Biochemist: A histidine sits where a loop runs into a helix in our target, a bacterial ribosomal subunit interface protein. How does the antibody Fv meet it?

The target sequence is: MSPVQITIKDVPASHVLEARILKKSAKLKHFFRHIIHCRIVVSLAQKHKQQGQLYSIHIDTAVPGKRFVITRKTSEDVYVAMRDAFKALERKLEEHTRKCQGRVKAHLGVLQNSL

The starting Fv is: VH: QVQLQESGPGLVAPSQSLSITCTVSGFSLSRSEINWVRQPPGKGLEWLGMIQHDGSTAYNSALKSRLSISKDNSKSQVFLKMNSLHTDDTARYYCARFSTGGFGYWGQGTTVTVSS VL: DIVLTQSPASLSASVGETVTITCRASGNLGLVVAWYQQKQGKSPQLLVYYASRLKDGVPSRFSGSGSGTQYSLKINSLQPDDFGSYYCQHHDTTVTFGGGTKLEIK

Folding the sequences together gives this model.
């Protein structure tokens, strides 16, 4: 039972940030019970940019027979980048679920409303 | 190589203030989160508060009105101040560095006795 | 604030036995759970993080599990060096420890 891996690169360690990532991952697994692993990388994008600090989120998630990768959701606010990355992943997971069940609609609404 | 060491007054009278210094080495405070934890004799661990890399803080809600955490990155020191001491504040006081998922590095702790 | 209730408060076991310590929460912890070992006179040491991940160097006879509001630390094949106190921890904006479990080796 170690399906969630969190890697934080070039971003100072924070228990608040880690808790937020882990709680979003746990909620995701609650609604999509077939997830095999979920690897999340939080990094500080680019030292050369003149715009403050840009955070980058990468998520690699596997279910039986399929793998989903969310690359490079960025923001000056790491929590915004994280929210956007997880929303993108939820959409892909919900689309896959609809394909497997032949149904479209219900699951997207439930996940968004739980925020 | 990562080390934290607490230094405090030992004995303090009630109603006075407590000041403890956590001196660190082997890592940079400007990129680290430091937490304060205390343990009364024979009892469990109680989180007091923390200071993040950028200087922002959070505190135990029950103790918040009496606590202040600050740091000096250039001296590699973190400071805990607690006002209006009671005898119930007698404890071993630790500083600890947050690492992946928890507090991976701890000081040895310093005992503070509040007695009149 | 989240309240963590650890059980049992104390327990005795023989070398070679398997023991389980539980941590129950007043709300969903979202796998944000760590376990610490504290030997008498020493600082706490991190054993498990993210509910089930072993810190490097921790023997594989330790394992963490759980979800939602209930989490456990299991110690297989208890060794003499395992006696001491064990604490669960949750963190969010603030940090909360469980009340602790004292493990005595017979």
């Amino acid at each position: 039972m170690s399906p969630v891996q969190i890697t934080i690169k070039d971003v100072p360690a924070s228990h608040v940030l880690e808790a937020r990532i882990l709680k979003k991952s746990a909620k995701l697994k609650h609604f999509f019970r077939h997830i095999i692993h979920c690897r999340i990388v939080v990094s500080l994008a680019q030292k050369h940019k003149q715009q403050g600090q840009l955070y980058s989120i990468h998520i690699d998630t596997a279910v039986p027979g399929k793998r989903f990768v969310i690359t490079r959701k960025t923001s000056e606010d790491v929590y915004v980048a994280m929210r956007d990355a997880f929303k993108a992943l939820e959409r892909k997971l919900e689309e896959h679920t609809r394909k497997c069940q032949g149904r479209v609609k219900a699951h997207l609404g439930v996940l968004q409303n739980s925020l | 190589q990562v080390q934290l060491q607490e230094s405090g007054p030992g004995l303090v009278a009630p109603s006075q203030s407590l000041s403890i210094t956590c001196t660190v080495s082997g890592f940079s405070l400007s990129r680290s989160e430091i937490n304060w934890v205390r343990q009364p004799p024979g009892k469990g661990l109680e989180w007091l508060g923390m200071i993040q890399h950028d200087g922002s803080t959070a505190y135990n809600s029950a103790l918040k009105s009496r606590l202040s955490i600050s740091k000096d990155n250039s001296k590699s020191q973190v400071f805990l101040k607690m006002n209006s001491l009671h005898t119930d504040d007698t404890a071993r006081y630790y500083c600890a560095r947050f690492s992946t998922g928890g507090f991976g590095y701890w000081g040895q702790g310093t005992t503070v006795t509040v007695s009149s | 604030d989240i309240v963590l209730t650890q059980s049992p408060a104390s327990l005795s076991a023989s070398v070679g036995e398997t023991v389980t310590i539980t941590c129950r929460a007043s709300g969903n912890l979202g796998l944000v759970v760590a376990w610490y070992q504290q030997k008498q006179g020493k600082s706490p040491q991190l054993l498990v993080y993210y509910a089930s991940r072993l810190k490097d160097g921790v023997p594989s006879r330790f394992s963490g599990s759980g979800s939602g509001t209930q989490y456990s630390l299991k110690i297989n094949s208890l060794q003499p060096d395992d006696f001491g106190s064990y604490y669960c921890q949750h963190h969010d904006t603030t940090v909360t420890f469980g009340g602790g479990t004292k493990l005595e080796i017979k």

Structural biologist: Both chains surround that histidine, His15, and the light chain continues along the helix. All structures and binding outcomes here are computed predictions, not measurements. Numbering is sequential along each chain; binder residues are marked heavy or light, and the rest are the target's.

Biochemist: With that Fv as the template, is binding gained or reduced with heavy glycine 101 to alanine plus light tyrosine 50 to lysine?

Structural biologist: Reduced, in the prediction. Heavy position 101, in CDR-H3, loses its backbone hydrogen bond to Glu18. Light Lys50, in CDR-L2, forms a salt bridge with Glu18 but gives up the ring's packing against Ile6, Glu18 and Leu22. Either substitution could be responsible.

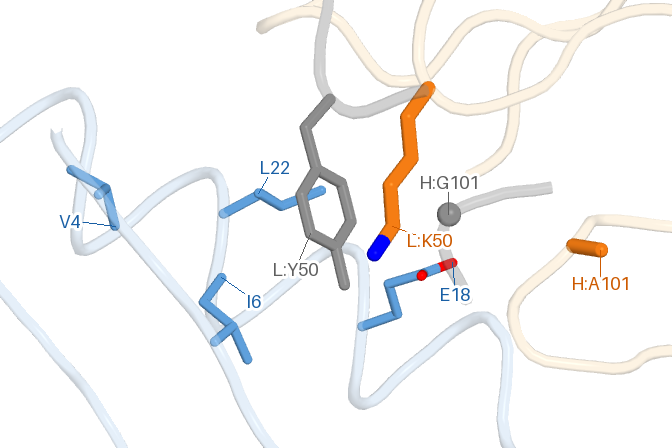
Heavy glycine 101 to alanine and light tyrosine 50 to lysine, old side chains gray and new orange, with target Val4, Ile6, Glu18 and Leu22 blue. Dashes in these pictures mark polar contacts in a single prediction; the description keeps to bonds found in a majority of the models.

Biochemist: What happens to binding with heavy glutamine 52 to lysine?

Structural biologist: It is predicted to stay level. This CDR-H2 residue loses its hydrogen bond to Ser14, while a new backbone hydrogen bond between heavy Arg31 and Ala13 may compensate.

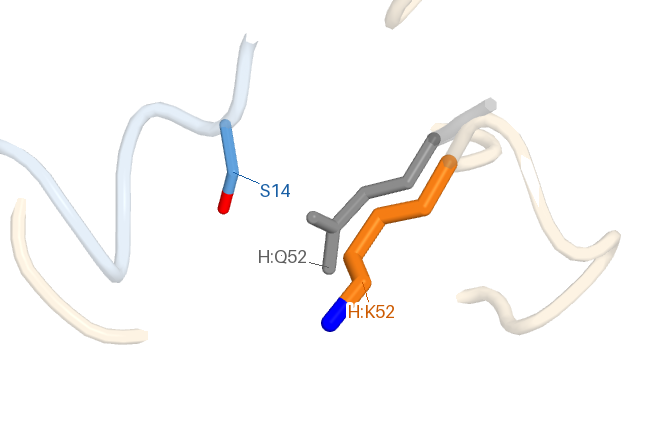
Heavy glutamine 52 to lysine, with target Ser14.

Biochemist: Which is predicted to bind more tightly, the template or the heavy phenylalanine 98 to glycine variant?

Structural biologist: The template, by a large predicted margin. Its CDR-H3 ring lies against Ala13, Ser14, His15 and Glu18. The variant cannot be placed reliably, so I can only infer that removing the ring hollows out the interface.

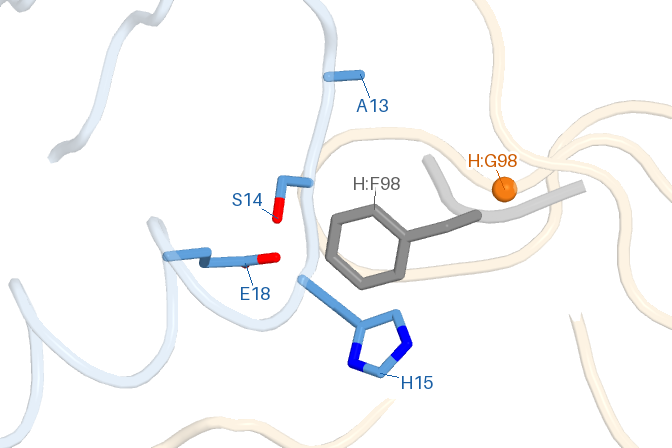
Heavy phenylalanine 98 to glycine, with target Ala13, Ser14, His15 and Glu18.

Biochemist: Would light arginine 53 to threonine improve our design?

Structural biologist: No, it's modelled as a lateral change. The CDR-L2 arginine's hydrogen bond to the Val4 backbone disappears with nothing steady replacing it, so it seems dispensable.

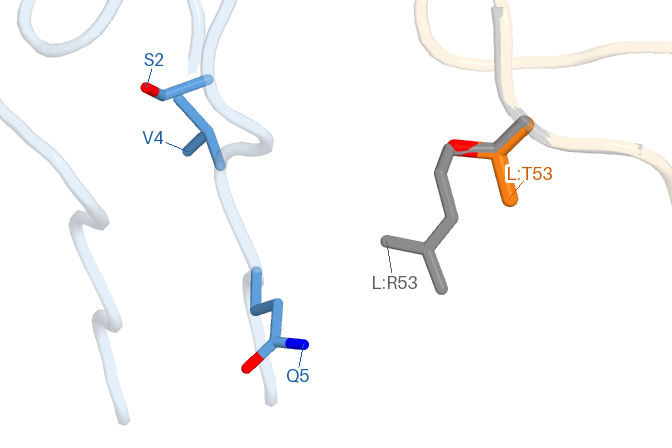
Light arginine 53 to threonine, with target Ser2, Val4 and Gln5.

Biochemist: What happens to affinity with light tyrosine 50 to histidine?

Structural biologist: Predicted affinity holds steady. Histidine keeps the hydrogen bond to Glu18 and still rests against Ile6 and Leu22, suggesting that a smaller polar ring can do the same job.

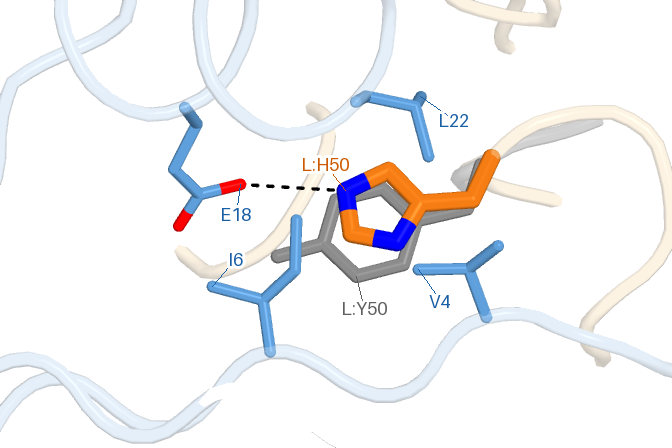
Light tyrosine 50 to histidine, with target Ile6, Glu18 and Leu22.

Biochemist: True or false: a variant with heavy arginine 31 to tyrosine and heavy phenylalanine 98 to serine is expected to bind about as well as the template.

Structural biologist: False; it is predicted to bind worse. In CDR-H1, heavy Tyr31 settles against Pro12, which arginine only grazes. But heavy Ser98 merely brushes Ala13 and His15, and light Val32 loses its packing with Ala19 and Lys23. Given the glycine result, I suspect the missing phenylalanine, though the substitutions aren't separated here.

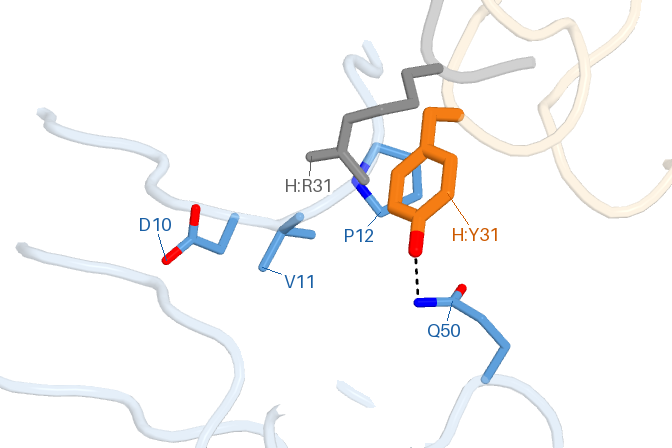
Heavy arginine 31 to tyrosine, with target Asp10, Val11 and Pro12.

Biochemist: Is binding gained or reduced with heavy alanine 58 to serine plus light arginine 53 to serine?

Structural biologist: Neither; computed binding is about unchanged. Heavy position 58, in CDR-H2, makes no lasting contact either way, and losing the light arginine's bond to Val4 again appears harmless.

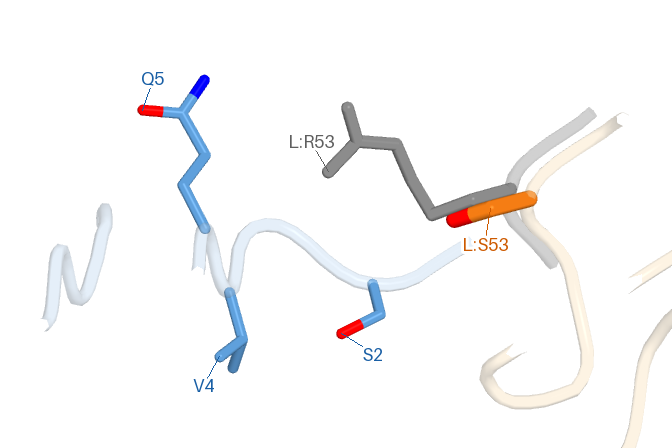
Light arginine 53 to serine, with target Ser2, Val4 and Gln5.

Biochemist: What happens when the binder carries light aspartate 92 to glutamine?

Structural biologist: Binding is expected to stay level. This CDR-L3 position loses its salt bridge to Lys23 and its backbone hydrogen bond to His15, and just skims Ala19. Heavy Arg31 gains a backbone bond to Ala13, but the contacts don't fully explain the tolerance.

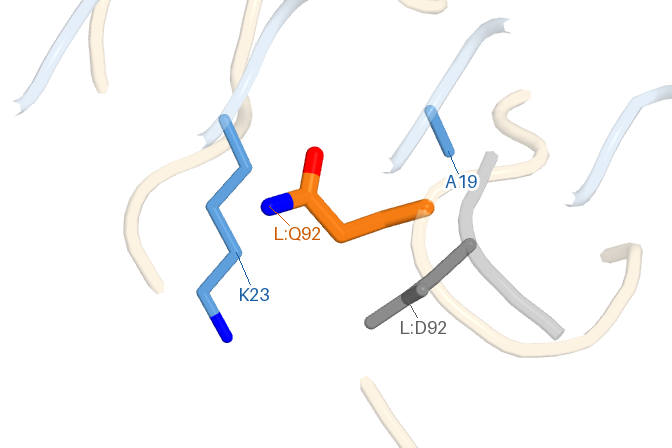
Light aspartate 92 to glutamine, with target Ala19 and Lys23.

Biochemist: Compare light leucine 31 to asparagine with the template: which is expected to bind more tightly?

Structural biologist: Neither; they look equivalent in the prediction. The CDR-L1 leucine leans on Ala26, whereas asparagine finds no stable partner, so that hydrophobic contact probably contributes little.

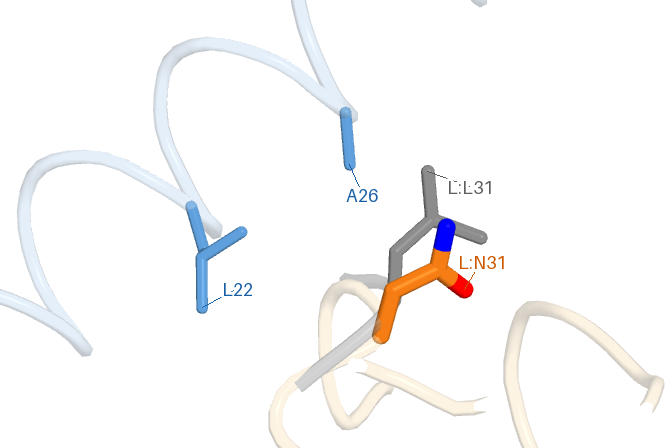
Light leucine 31 to asparagine, with target Leu22 and Ala26.

Biochemist: Would heavy threonine 100 to valine be an improvement?

Structural biologist: No, a predicted sideways step. These similarly sized CDR-H3 side chains both hardly reach Glu18, which may be why the hydroxyl isn't missed. The starting Fv remains the template.

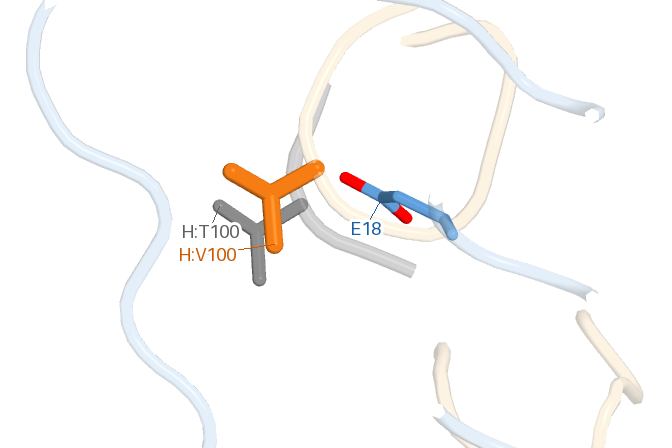
Heavy threonine 100 to valine, with target Glu18.

Biochemist: What happens to affinity with light leucine 31 to tyrosine plus light aspartate 92 to glutamate?

Structural biologist: Predicted affinity rises, and this variant becomes the template. Light Tyr31 keeps the Ala26 contact. Light Glu92 retains the backbone bond to His15 and the salt bridge to Lys23, and now also nestles against that lysine, which gains a hydrogen bond from the light Asn28 backbone. Glutamate's extra methylene may suit the long lysine side chain, but neither substitution can be credited alone.

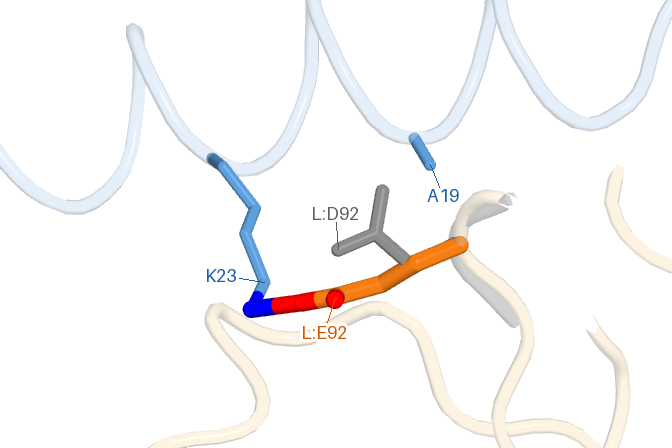
Light aspartate 92 to glutamate, with target Ala19 and Lys23.

Biochemist: True or false: heavy glutamate 33 to valine leaves predicted binding about equal to this template's.

Structural biologist: False; modelled binding is worse. The CDR-H1 glutamate lies against His15 and hydrogen-bonds to its backbone and side chain. Valine cannot make those bonds and touches Ala13 instead. Light Tyr31 picks up Pro3, Val4 and Leu22, apparently without making up the loss.

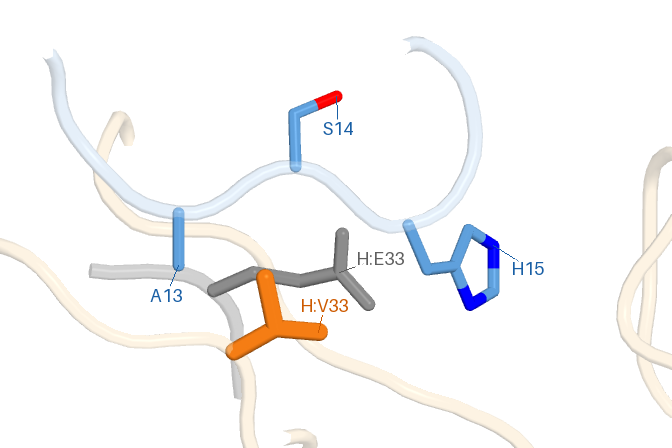
Heavy glutamate 33 to valine, with target Ala13, Ser14 and His15.

Biochemist: Is binding gained or reduced with light histidine 91 to tyrosine?

Structural biologist: Gained, by prediction, so the substitution joins the template. Beforehand, this CDR-L3 histidine rests only against His15; tyrosine reaches Ala19 too. The larger ring plausibly covers the helix surface better.

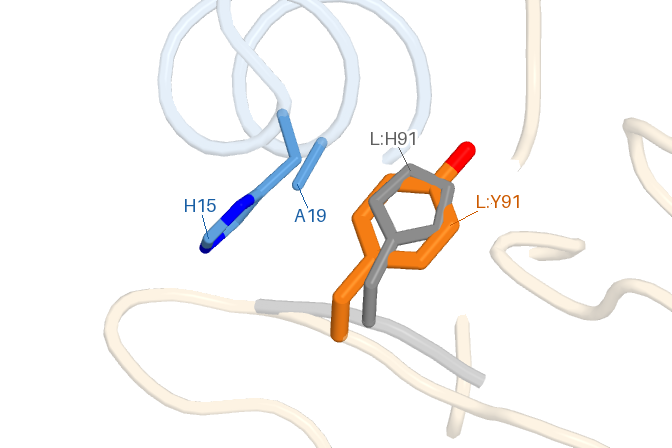
Light histidine 91 to tyrosine, with target His15 and Ala19.

Biochemist: What happens to binding with heavy phenylalanine 98 to threonine?

Structural biologist: It is predicted to deteriorate. Threonine keeps the His15 contact but loses Ala13, Ser14 and Glu18. Light Tyr91 gains a hydrogen bond to Glu18, which seems a poor exchange for the phenylalanine's broad surface.

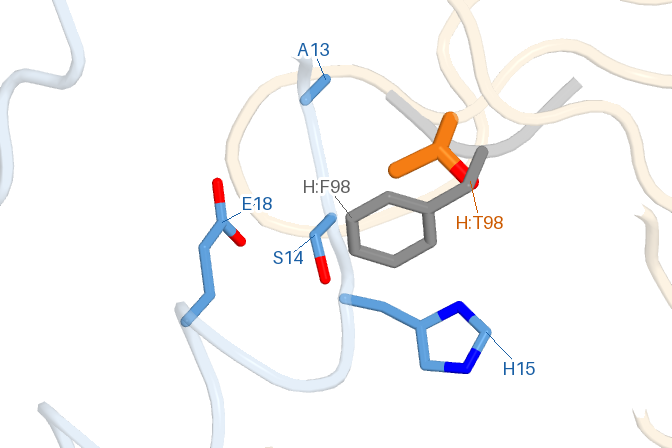
Heavy phenylalanine 98 to threonine, with target Ala13, Ser14, His15 and Glu18.

Biochemist: Which is predicted to bind more tightly, the template or a variant with light tyrosine 31 to phenylalanine and light valine 32 to phenylalanine?

Structural biologist: The template, and the computed gap is large. Light Phe32 meets Ala19, Leu22 and Lys23 as valine does, but light Phe31 leaves Ala26. Lys23 also loses its bond to light Asn28 and its packing with light Glu92. Extra bulk at light position 32 may displace CDR-L1, although the lost tyrosine hydroxyl could matter too.

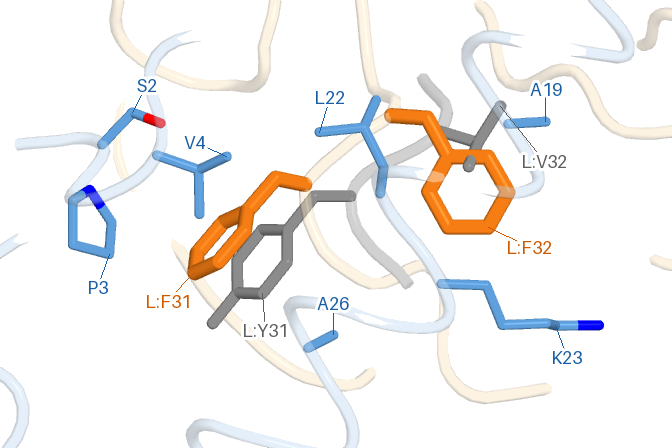
Light tyrosine 31 and valine 32 each to phenylalanine, with target Ala19, Leu22, Lys23 and Ala26.

Biochemist: Which design comes out best overall?

Structural biologist: The one carrying light leucine 31 to tyrosine, light histidine 91 to tyrosine and light aspartate 92 to glutamate, with the heavy chain unchanged. It is predicted to bind far better than the starting Fv, and its interface is modelled with confidence.

Its sequence is: VH: QVQLQESGPGLVAPSQSLSITCTVSGFSLSRSEINWVRQPPGKGLEWLGMIQHDGSTAYNSALKSRLSISKDNSKSQVFLKMNSLHTDDTARYYCARFSTGGFGYWGQGTTVTVSS VL: DIVLTQSPASLSASVGETVTITCRASGNLGYVVAWYQQKQGKSPQLLVYYASRLKDGVPSRFSGSGSGTQYSLKINSLQPDDFGSYYCQHYETTVTFGGGTKLEIK

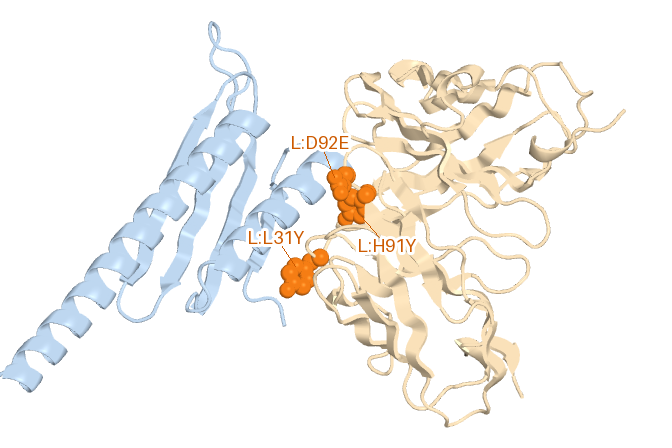
The whole final complex, target pale blue and binder pale orange, with side chains that differ from the start as orange spheres.

Biochemist: So what does this target want from a binder?

Structural biologist: The predictions favor enclosing His15 with a hydrogen-bonding glutamate at heavy 33, a broad phenylalanine ring at heavy 98 and tyrosine at light 91. Along the helix, they favor a polar ring at light 50, tyrosine or histidine, facing Glu18 and Leu22. They also favor light Glu92 against Lys23 in combination with light Tyr31 against Ala26, alongside the compact light Val32.

Heavy 52, 58 and 100 and light 53 tolerate the substitutions tried. The changes predicted to weaken binding are the ones to avoid: small residues at heavy 98, valine at heavy 33, heavy Ala101 combined with light Lys50, and paired phenylalanines at light 31 and 32.